# Changing a nanobody against a phage BppU N-terminal domain-containing protein

The target was a BppU N-terminal domain-containing protein from an uncultured Caudovirales phage.

Target sequence, possibly one domain of the protein: MAIKSNITIDQGTDYEVTINVRDANTTAISLTGFTGLAQLRKYYTSSRKYDFGVTVSANTGEVTMSMSAANTANIAAGRYVYDCVLISNTNVVSRIVEGIVTINPRVSR

Starting nanobody, numbered sequentially along the chain: QVQLVESGGGLVQPGGSLRLSCAASGFTLDYLAMGWFRQDPGKEREFVAALILRVDHAAYADSVKGRFTISRDNAKNTLYLQMNNPKPEDTAVYYCARPRGFDTVNLNSPDFYWGQGTQVTVSS

Computed backbone of the complex, before any changes:
Amino acid sequence: MAIKSNITIDQGTDYEVTINVRDANTTAISLTGFTGLAQLRKYYTSSRKYDFGVTVSANTGEVTMSMSAANTANIAAGRYVYDCVLISNTNVVSRIVEGIVTINPRVSR
Amino acid sequence: QVQLVESGGGLVQPGGSLRLSCAASGFTLDYLAMGWFRQDPGKEREFVAALILRVDHAAYADSVKGRFTISRDNAKNTLYLQMNNPKPEDTAVYYCARPRGFDTVNLNSPDFYWGQGTQVTVSS
Repeated sequence: MAIKSNITIDQGTDYEVTINVRDANTTAISLTGFTGLAQLRKYYTSSRKYDFGVTVSANTGEVTMSMSAANTANIAAGRYVYDCVLISNTNVVSRIVEGIVTINPRVSR
Repeated sequence: QVQLVESGGGLVQPGGSLRLSCAASGFTLDYLAMGWFRQDPGKEREFVAALILRVDHAAYADSVKGRFTISRDNAKNTLYLQMNNPKPEDTAVYYCARPRGFDTVNLNSPDFYWGQGTQVTVSS
């Protein structure tokens, strides 16, 4: 089961969060050879999508999701759904986190 | 009541093209992944392509990279495999598949819901 984590992004700001990937014994898992991908959408079946940048720190078991201020400025305020997925070099696909993204409207321009 | 129905198979000449369709019912294309596999007689099914639906990412077997494209149409609840420049070695029964697991899948594992298959024959 993916970890459920709701996040808030202020429109027009940089956003970043780091997720620690652990086994059942809370030990950091080597992510050598993994690719990370994450998107948000209004609904899971929506064709319109917005990509997070995802970086994987293989030695530390850390996955960082990010979005630039320019990109967050282009997302209409509101409630969205998202996932982050890891894909191993042996084609194992894991959804590690999911939740709601709330985009708050910018106060200043 | 997961159901997958493949169509679009048939005879194709090398250098031509063919598009396979997989109509899904009993679930929407908001699952983790879907894929295409193929099988020669007397062999195990082999991985061809997968679409990681939640992040819209395609993975391909090396033998089909650059020639085949996986895609979907959420409004039609349908997965596609566009087969360009097919070779005689691509002759097989093609199966659409969806993993049973929601959070994790090994794309090389046979633990999927399967369609009935559609025959593709590439003439020499």

All structures were computed, and whether a change helped, hurt or preserved binding was predicted rather than measured.

## Trial 1: D103I

For the D103I variant, predicted binding deteriorated sharply. In CDR3, Asp103 had packed against target Met1, hydrogen-bonded to the backbones of target Ala2 and Arg95, and formed a salt bridge with that arginine. With isoleucine, the complex could not be modelled reliably. A branched, hydrophobic side chain probably suited these polar surroundings poorly, and the starting nanobody remained the working design.

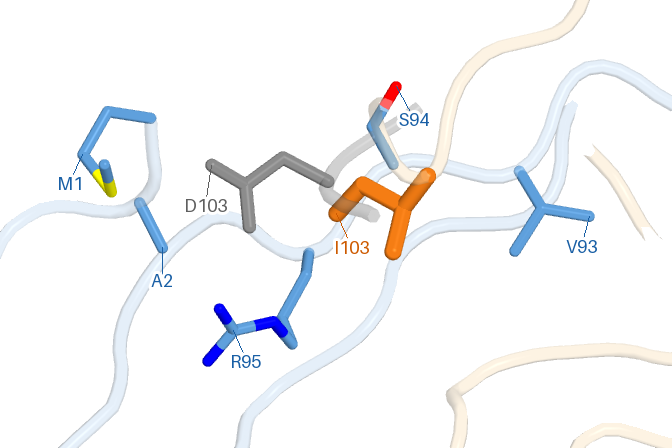
D103I laid onto the earlier pose near target Met1, Ala2 and Arg95, with the old side chain gray, the new one orange and target residues blue. In every panel, a dashed line is a polar contact in that particular model; the text counts only contacts that most of the models share.

## Trial 2: T104E

The thing to know about T104E is that it greatly weakened the predicted interaction. Thr104 of CDR3 had only grazed target Val92, Val93 and Ser94, yet glutamate left no trustworthy docking arrangement. Such light contacts did not explain so large a loss, although a long, charged side chain may have been hard to accommodate. The change was dropped.

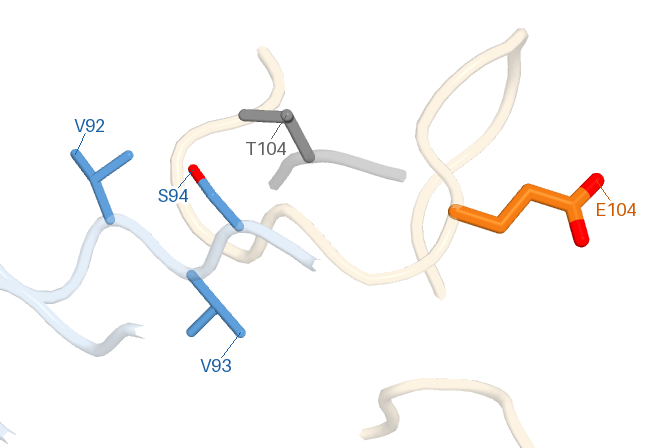
T104E laid onto the earlier pose beside target Val92, Val93 and Ser94.

## Trial 3: L107R

When it came to L107R, modelled binding got much worse. Leu107 of CDR3 had shared a backbone hydrogen bond with target Asn91 and rested against both Asn91 and Val93. The arginine variant could not be placed with confidence, plausibly because a charged group was a poor substitute for leucine against a hydrophobic valine. Leucine stayed.

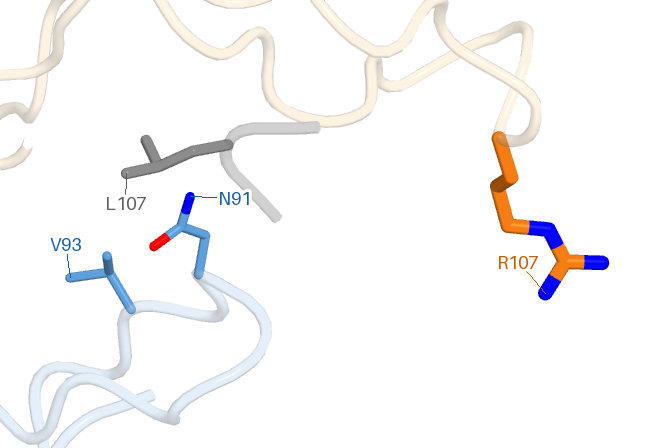
L107R laid onto the earlier pose beside target Asn91 and Val93.

## Trial 4: L29S + F102G + N108E

For the L29S + F102G + N108E variant, predicted binding improved. In CDR1, Ser29 packed against target Tyr44, whereas leucine had made no lasting contact. In CDR3, Gly102 gave up most of phenylalanine's contact with target Arg95. Asn108 had hydrogen-bonded to the backbone of target Thr90, while Glu108 touched and hydrogen-bonded to target Asn91.

Other binder residues adjusted. Leu32 switched from target Val93 to Arg95, Asp30 left target Tyr44 and Thr45, and Arg54 gained a hydrogen bond to target Tyr44 and a salt bridge to Glu98. No single change could be credited, and all three entered the working design.

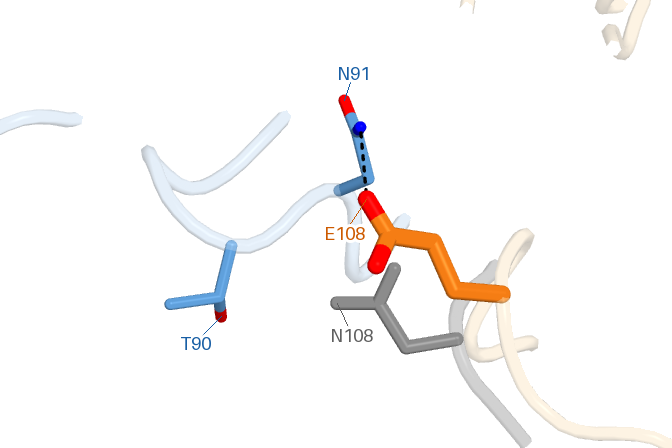
N108E with target Thr90 and Asn91.

## Trial 5: R54S

The thing to know about R54S is that it strengthened the computed interaction. Arg54 of CDR2 had looked well connected, with a hydrogen bond to target Tyr44 and salt bridges to Asp83 and Glu98, but it also lay near the positive charge of target Arg95. Serine replaced this network with a hydrogen bond to Asp83, and binder Leu32 regained target Val93.

A small hydroxyl group probably satisfied the aspartate without arginine's bulk or repulsion. Ser54 was carried forward.

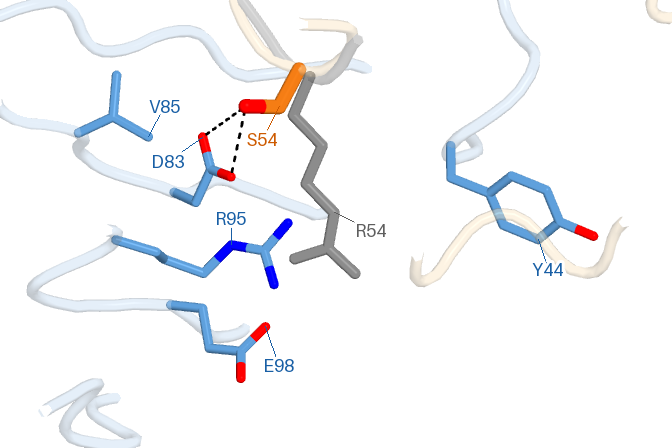
R54S among target Tyr44, Asp83, Val85, Arg95 and Glu98.

## Trial 6: P99D

With P99D, predicted binding got better. Neither proline nor aspartate at this CDR3 position made a persistent target contact. Elsewhere, binder Ser29 gained a backbone hydrogen bond to target Arg95, while binder Leu32 lost target Val93 and binder Thr104 lost a hydrogen bond to target Ser94.

These shifts did not clearly explain the gain, which may have come from freeing the loop of proline's backbone constraint. Asp99 joined the working design.

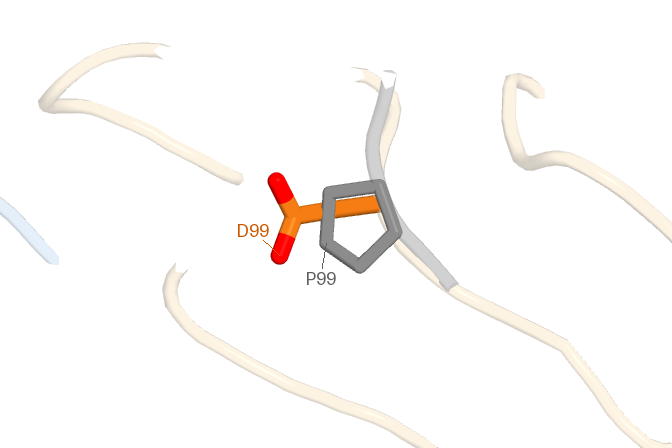
P99D, with no target residue close enough to be drawn.

## Trial 7: V55A

For the V55A variant, modelled binding fell steeply. Val55 of CDR2 had nestled against target Leu37, Ala38, Gln39 and Val85. Alanine kept the backbone hydrogen bond to Gln39 but packed only against Leu37, and the binder's hold on target Arg95 also loosened. Valine's methyl groups apparently filled a largely hydrophobic patch that alanine could not, so valine was retained.

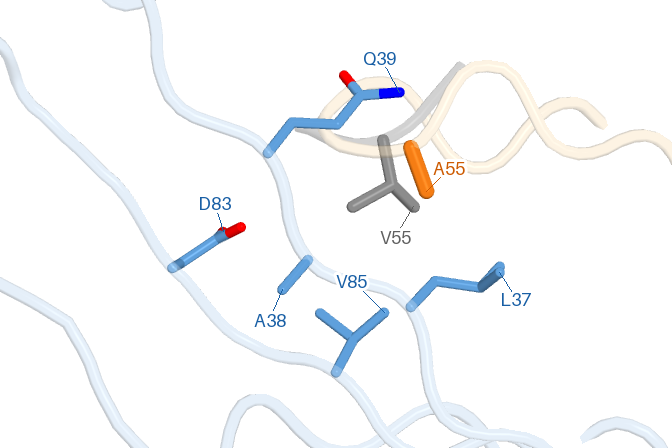
V55A against target Leu37, Ala38, Gln39, Asp83 and Val85.

## Trial 8: Y31L + L32I + S54N

The combination Y31L + L32I + S54N greatly weakened the predicted interaction. In CDR1, Leu31 made a backbone hydrogen bond to target Arg95, which tyrosine had only brushed, and Ile32 contacted target Val93 instead of Arg95. Asn54 kept serine's contacts with target Tyr44 and Asp83 and added a backbone hydrogen bond to Arg41.

Binder Asp103 stopped packing against target Arg95, but the contacts did not account for the size of the loss or identify its source. The set was discarded.

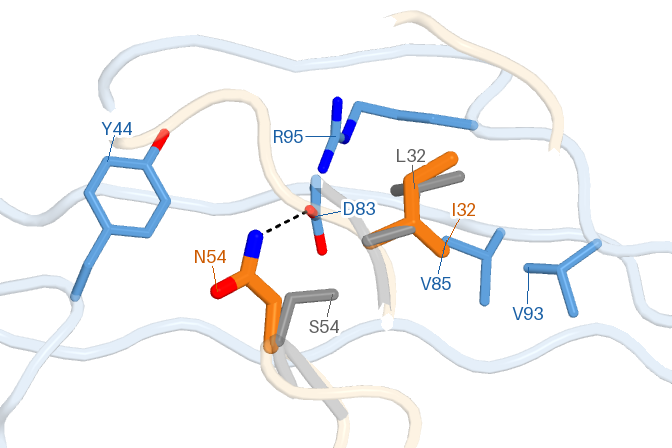
S54N and L32I with target Tyr44, Asp83, Val85, Val93 and Arg95.

## Trial 9: S54Y

When it came to S54Y, computed binding got far worse. Tyrosine packed against target Tyr44 and Asp83 and gained a backbone hydrogen bond to Arg41, but lost serine's hydrogen bond to Asp83. Binder Ser29 left target Tyr44 and Arg95, and binder Val55 left target Ala38. Despite a new salt bridge from binder Asp30 to target Arg95, the ring seemed to have unsettled neighbouring contacts. Serine stayed.

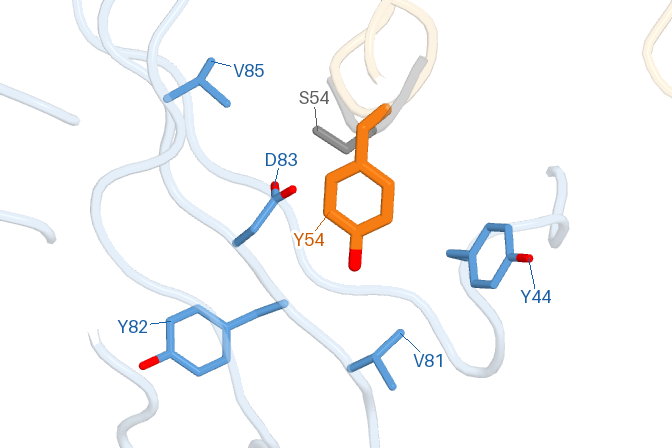
S54Y near target Tyr44, Val81, Tyr82, Asp83 and Val85.

## Trial 10: S54G

For the S54G variant, predicted binding also deteriorated sharply. Glycine lost both the packing against target Tyr44 and the hydrogen bond to Asp83. Binder Ser29 again lost its contacts, and binder Asp30 came near the like charge of target Glu98. Small size alone was apparently insufficient at position 54, and serine's hydroxyl probably mattered too. The working design was unchanged.

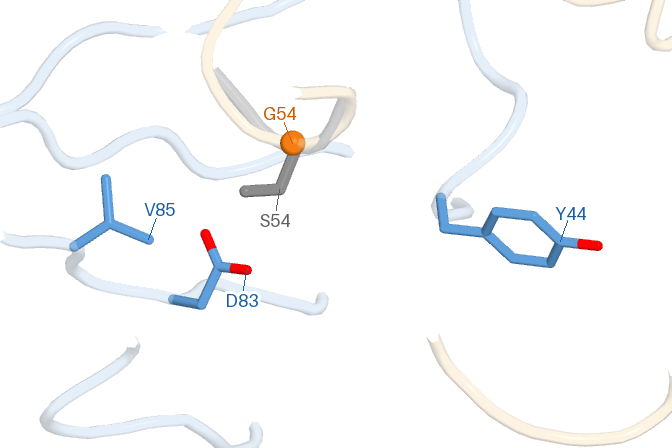
S54G near target Tyr44, Asp83 and Val85.

## Trial 11: D103S

The thing to know about D103S is that it left the modelled interaction about the same. Serine still touched target Met1 and Ala2 and kept the backbone pairing with Arg95. It gave up the hydrogen bond to Ala2 and the salt bridge and packing with Arg95, but escaped repulsion from target Glu98. Binder Leu32 and Thr104 regained target Val93 and Ser94, respectively.

Gains and losses may have cancelled. Set beside D103I, this suggested that a small polar side chain mattered more than charge. With no clear advantage to switching, Asp103 remained.

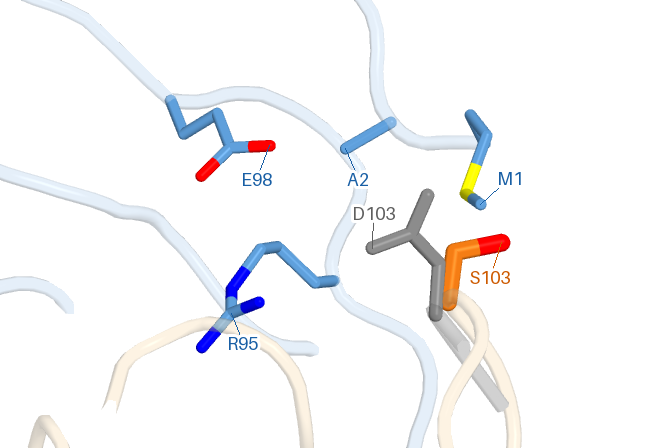
D103S with target Met1, Ala2, Arg95 and Glu98.

## Trial 12: S29E + L32I + H57Y

With S29E + L32I + H57Y, predicted binding got worse. Glu29 kept target Tyr44 but lost the backbone hydrogen bond to Arg95, while Ile32 touched Val93 as well as Arg95. In CDR2, Tyr57 preserved histidine's packing against target Leu37 and Ile87 and added a hydrogen bond to Asn91.

Binder Asp56 bonded to target Gln39 and Lys49 but approached the negative Asp51, and binder Val55 lost its backbone hydrogen bond to Gln39. The lost backbone bonds may have outweighed the additions, though no one change could be blamed. None was kept.

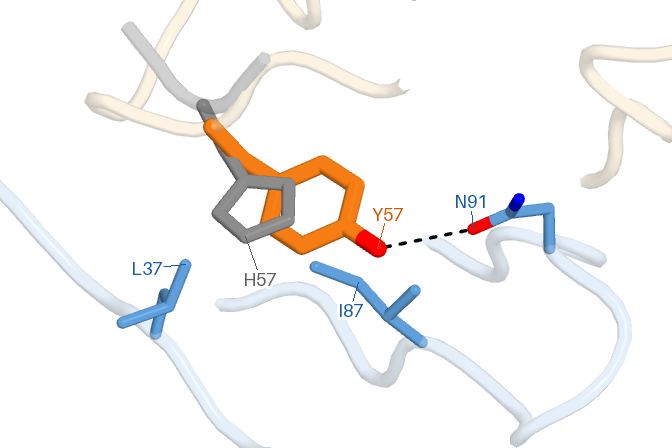
H57Y with target Leu37, Ile87 and Asn91.

## Trial 13: L53N + S54T + T104R

For the L53N + S54T + T104R variant, computed binding declined. Asn53 of CDR2, like leucine, hardly met the target. Thr54 retained target Tyr44 and the hydrogen bond to Asp83, and Arg104 packed against target Val92, which threonine had only skimmed.

As in the previous trial, binder Asp56 rearranged, and the backbone hydrogen bonds from binder Ser29 and Val55 disappeared. Keeping the bond to Asp83 did not protect this combination, and it was set aside.

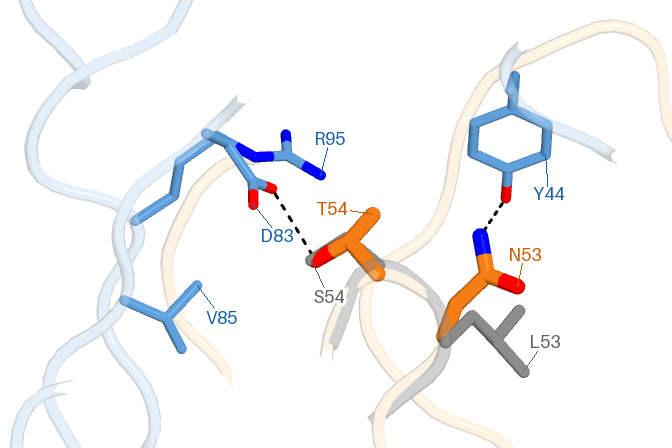
S54T and L53N near target Tyr44, Asp83, Val85 and Arg95.

## Trial 14: A59P

A59P weakened the predicted interaction. Proline packed against target Asn91, which this CDR2 alanine had scarcely reached, and nothing else shifted. The contacts did not explain the decline, but proline's rigid backbone and missing amide hydrogen may have disturbed the binder itself. Alanine was kept.

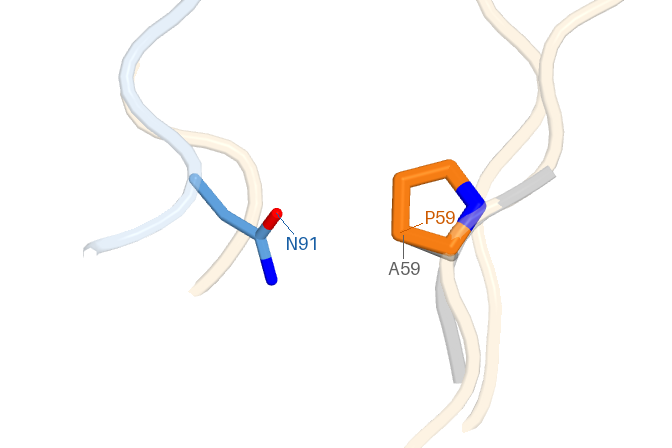
A59P beside target Asn91.

## Trial 15: S29R + L32P + S54A

When it came to S29R + L32P + S54A, modelled binding got much worse. Arg29 lost serine's contacts and merely grazed target Arg95, while Pro32 lost leucine's packing against that residue. Ala54 touched target Asp83 without hydrogen-bonding to it and left Tyr44. Binder Asp56 also lost its salt bridge to target Arg41. Since every changed position gave something up, the damage may have been shared, and the set was rejected.

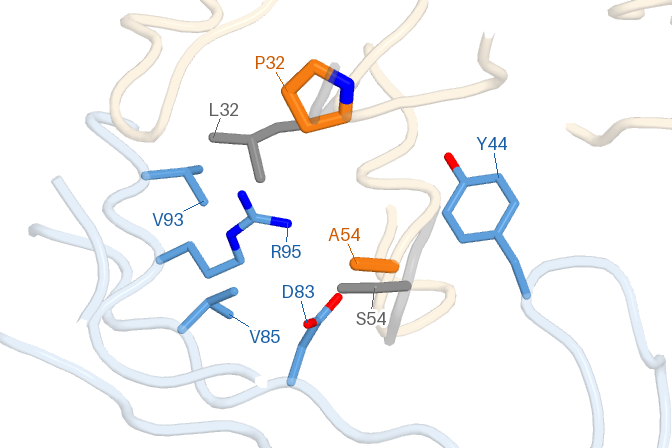
S54A and L32P near target Tyr44, Asp83, Val85, Val93 and Arg95.

## Trial 16: S54R + H57N + E108N

For the S54R + H57N + E108N variant, predicted binding dropped substantially. Arg54 recovered its salt bridges to target Asp83 and Glu98, along with its repulsive proximity to Arg95. Asn57 kept target Leu37 but lost Ile87, and Asn108 returned from target Asn91 to the backbone of Thr90. Binder Ser29 lost its contacts too.

The result agreed with the earlier preference for serine over arginine, although the other changes may have contributed. The working design stood.

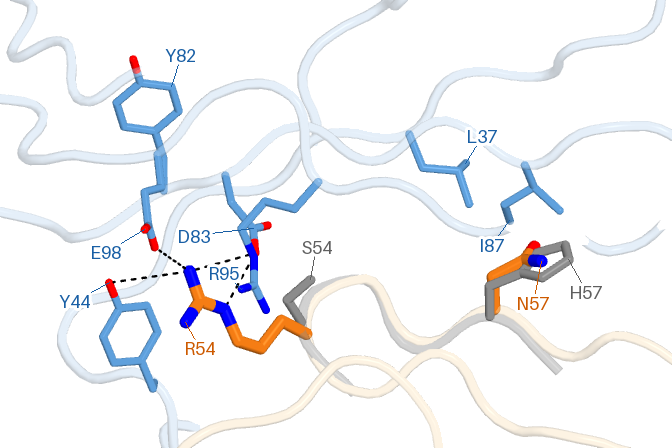
S54R and H57N among target Leu37, Tyr44, Asp83, Ile87, Arg95 and Glu98.

## Trial 17: I52V

The thing to know about I52V is that it left the computed interaction essentially alone. Ile52 of CDR2 had packed against target Ile87 and Val93, and the shorter valine kept only Val93. The contact with Ile87 therefore seemed dispensable from this position, perhaps because binder His57 also covered it. Isoleucine stayed.

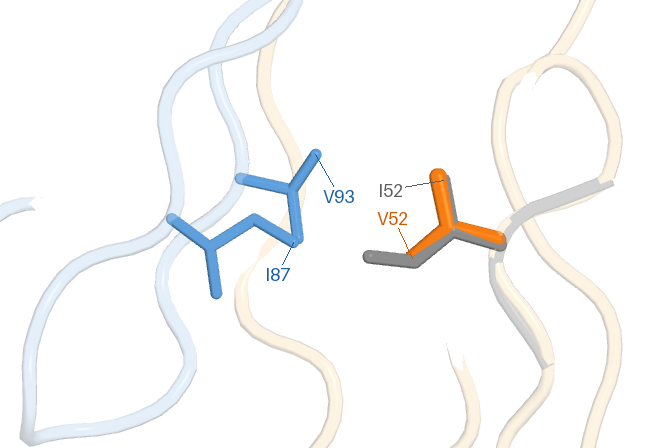
I52V with target Ile87 and Val93.

## The final design

The best design came from trial 6 and carried L29S + R54S + P99D + F102G + N108E. It had a confidently modelled interface and was predicted to bind far better than the starting nanobody.

Final sequence: QVQLVESGGGLVQPGGSLRLSCAASGFTSDYLAMGWFRQDPGKEREFVAALILSVDHAAYADSVKGRFTISRDNAKNTLYLQMNNPKPEDTAVYYCARDRGGDTVNLESPDFYWGQGTQVTVSS

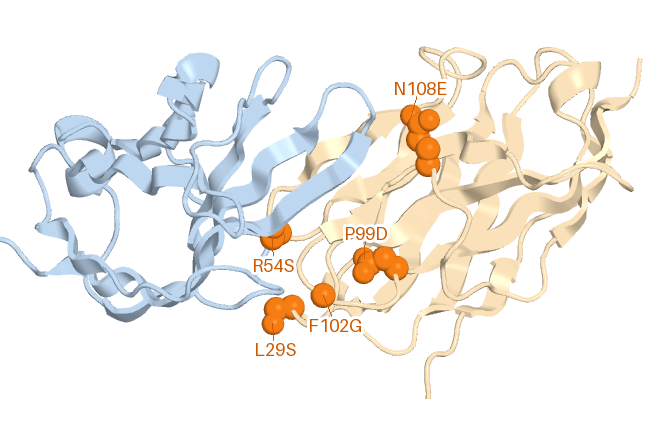
The final complex, with the target pale blue, the binder pale orange and side chains that differ from the start shown as orange spheres.

## What this target wants from a binder

In CDR2, the predictions favored a small hydrogen-bonding side chain at position 54, specifically serine, facing target Asp83 and Tyr44. Arginine, tyrosine and glycine each did worse alone. Position 55 called for valine's hydrophobic bulk against target Leu37, Ala38 and Val85, whereas position 52 accepted isoleucine or valine. His57 covered target Leu37 and Ile87, but was never tested alone.

In CDR3, the models favored backbone pairing of binder residues 103, 105 and 107 with target Arg95, Val93 and Asn91. That went with a small polar residue at 103 and hydrophobic leucine at 107. Aspartate was preferred to proline at 99, despite making no steady contact. Gly102, Glu108 at target Asn91, and CDR1's Ser29 at target Tyr44 and Arg95 were supported only as a group.

The predictions argued against isoleucine at 103, glutamate at 104, arginine at 107, alanine at 55 and proline at 59. They also cautioned against valuing a new contact or salt bridge for its own sake, since several variants gained one and were still expected to bind less well.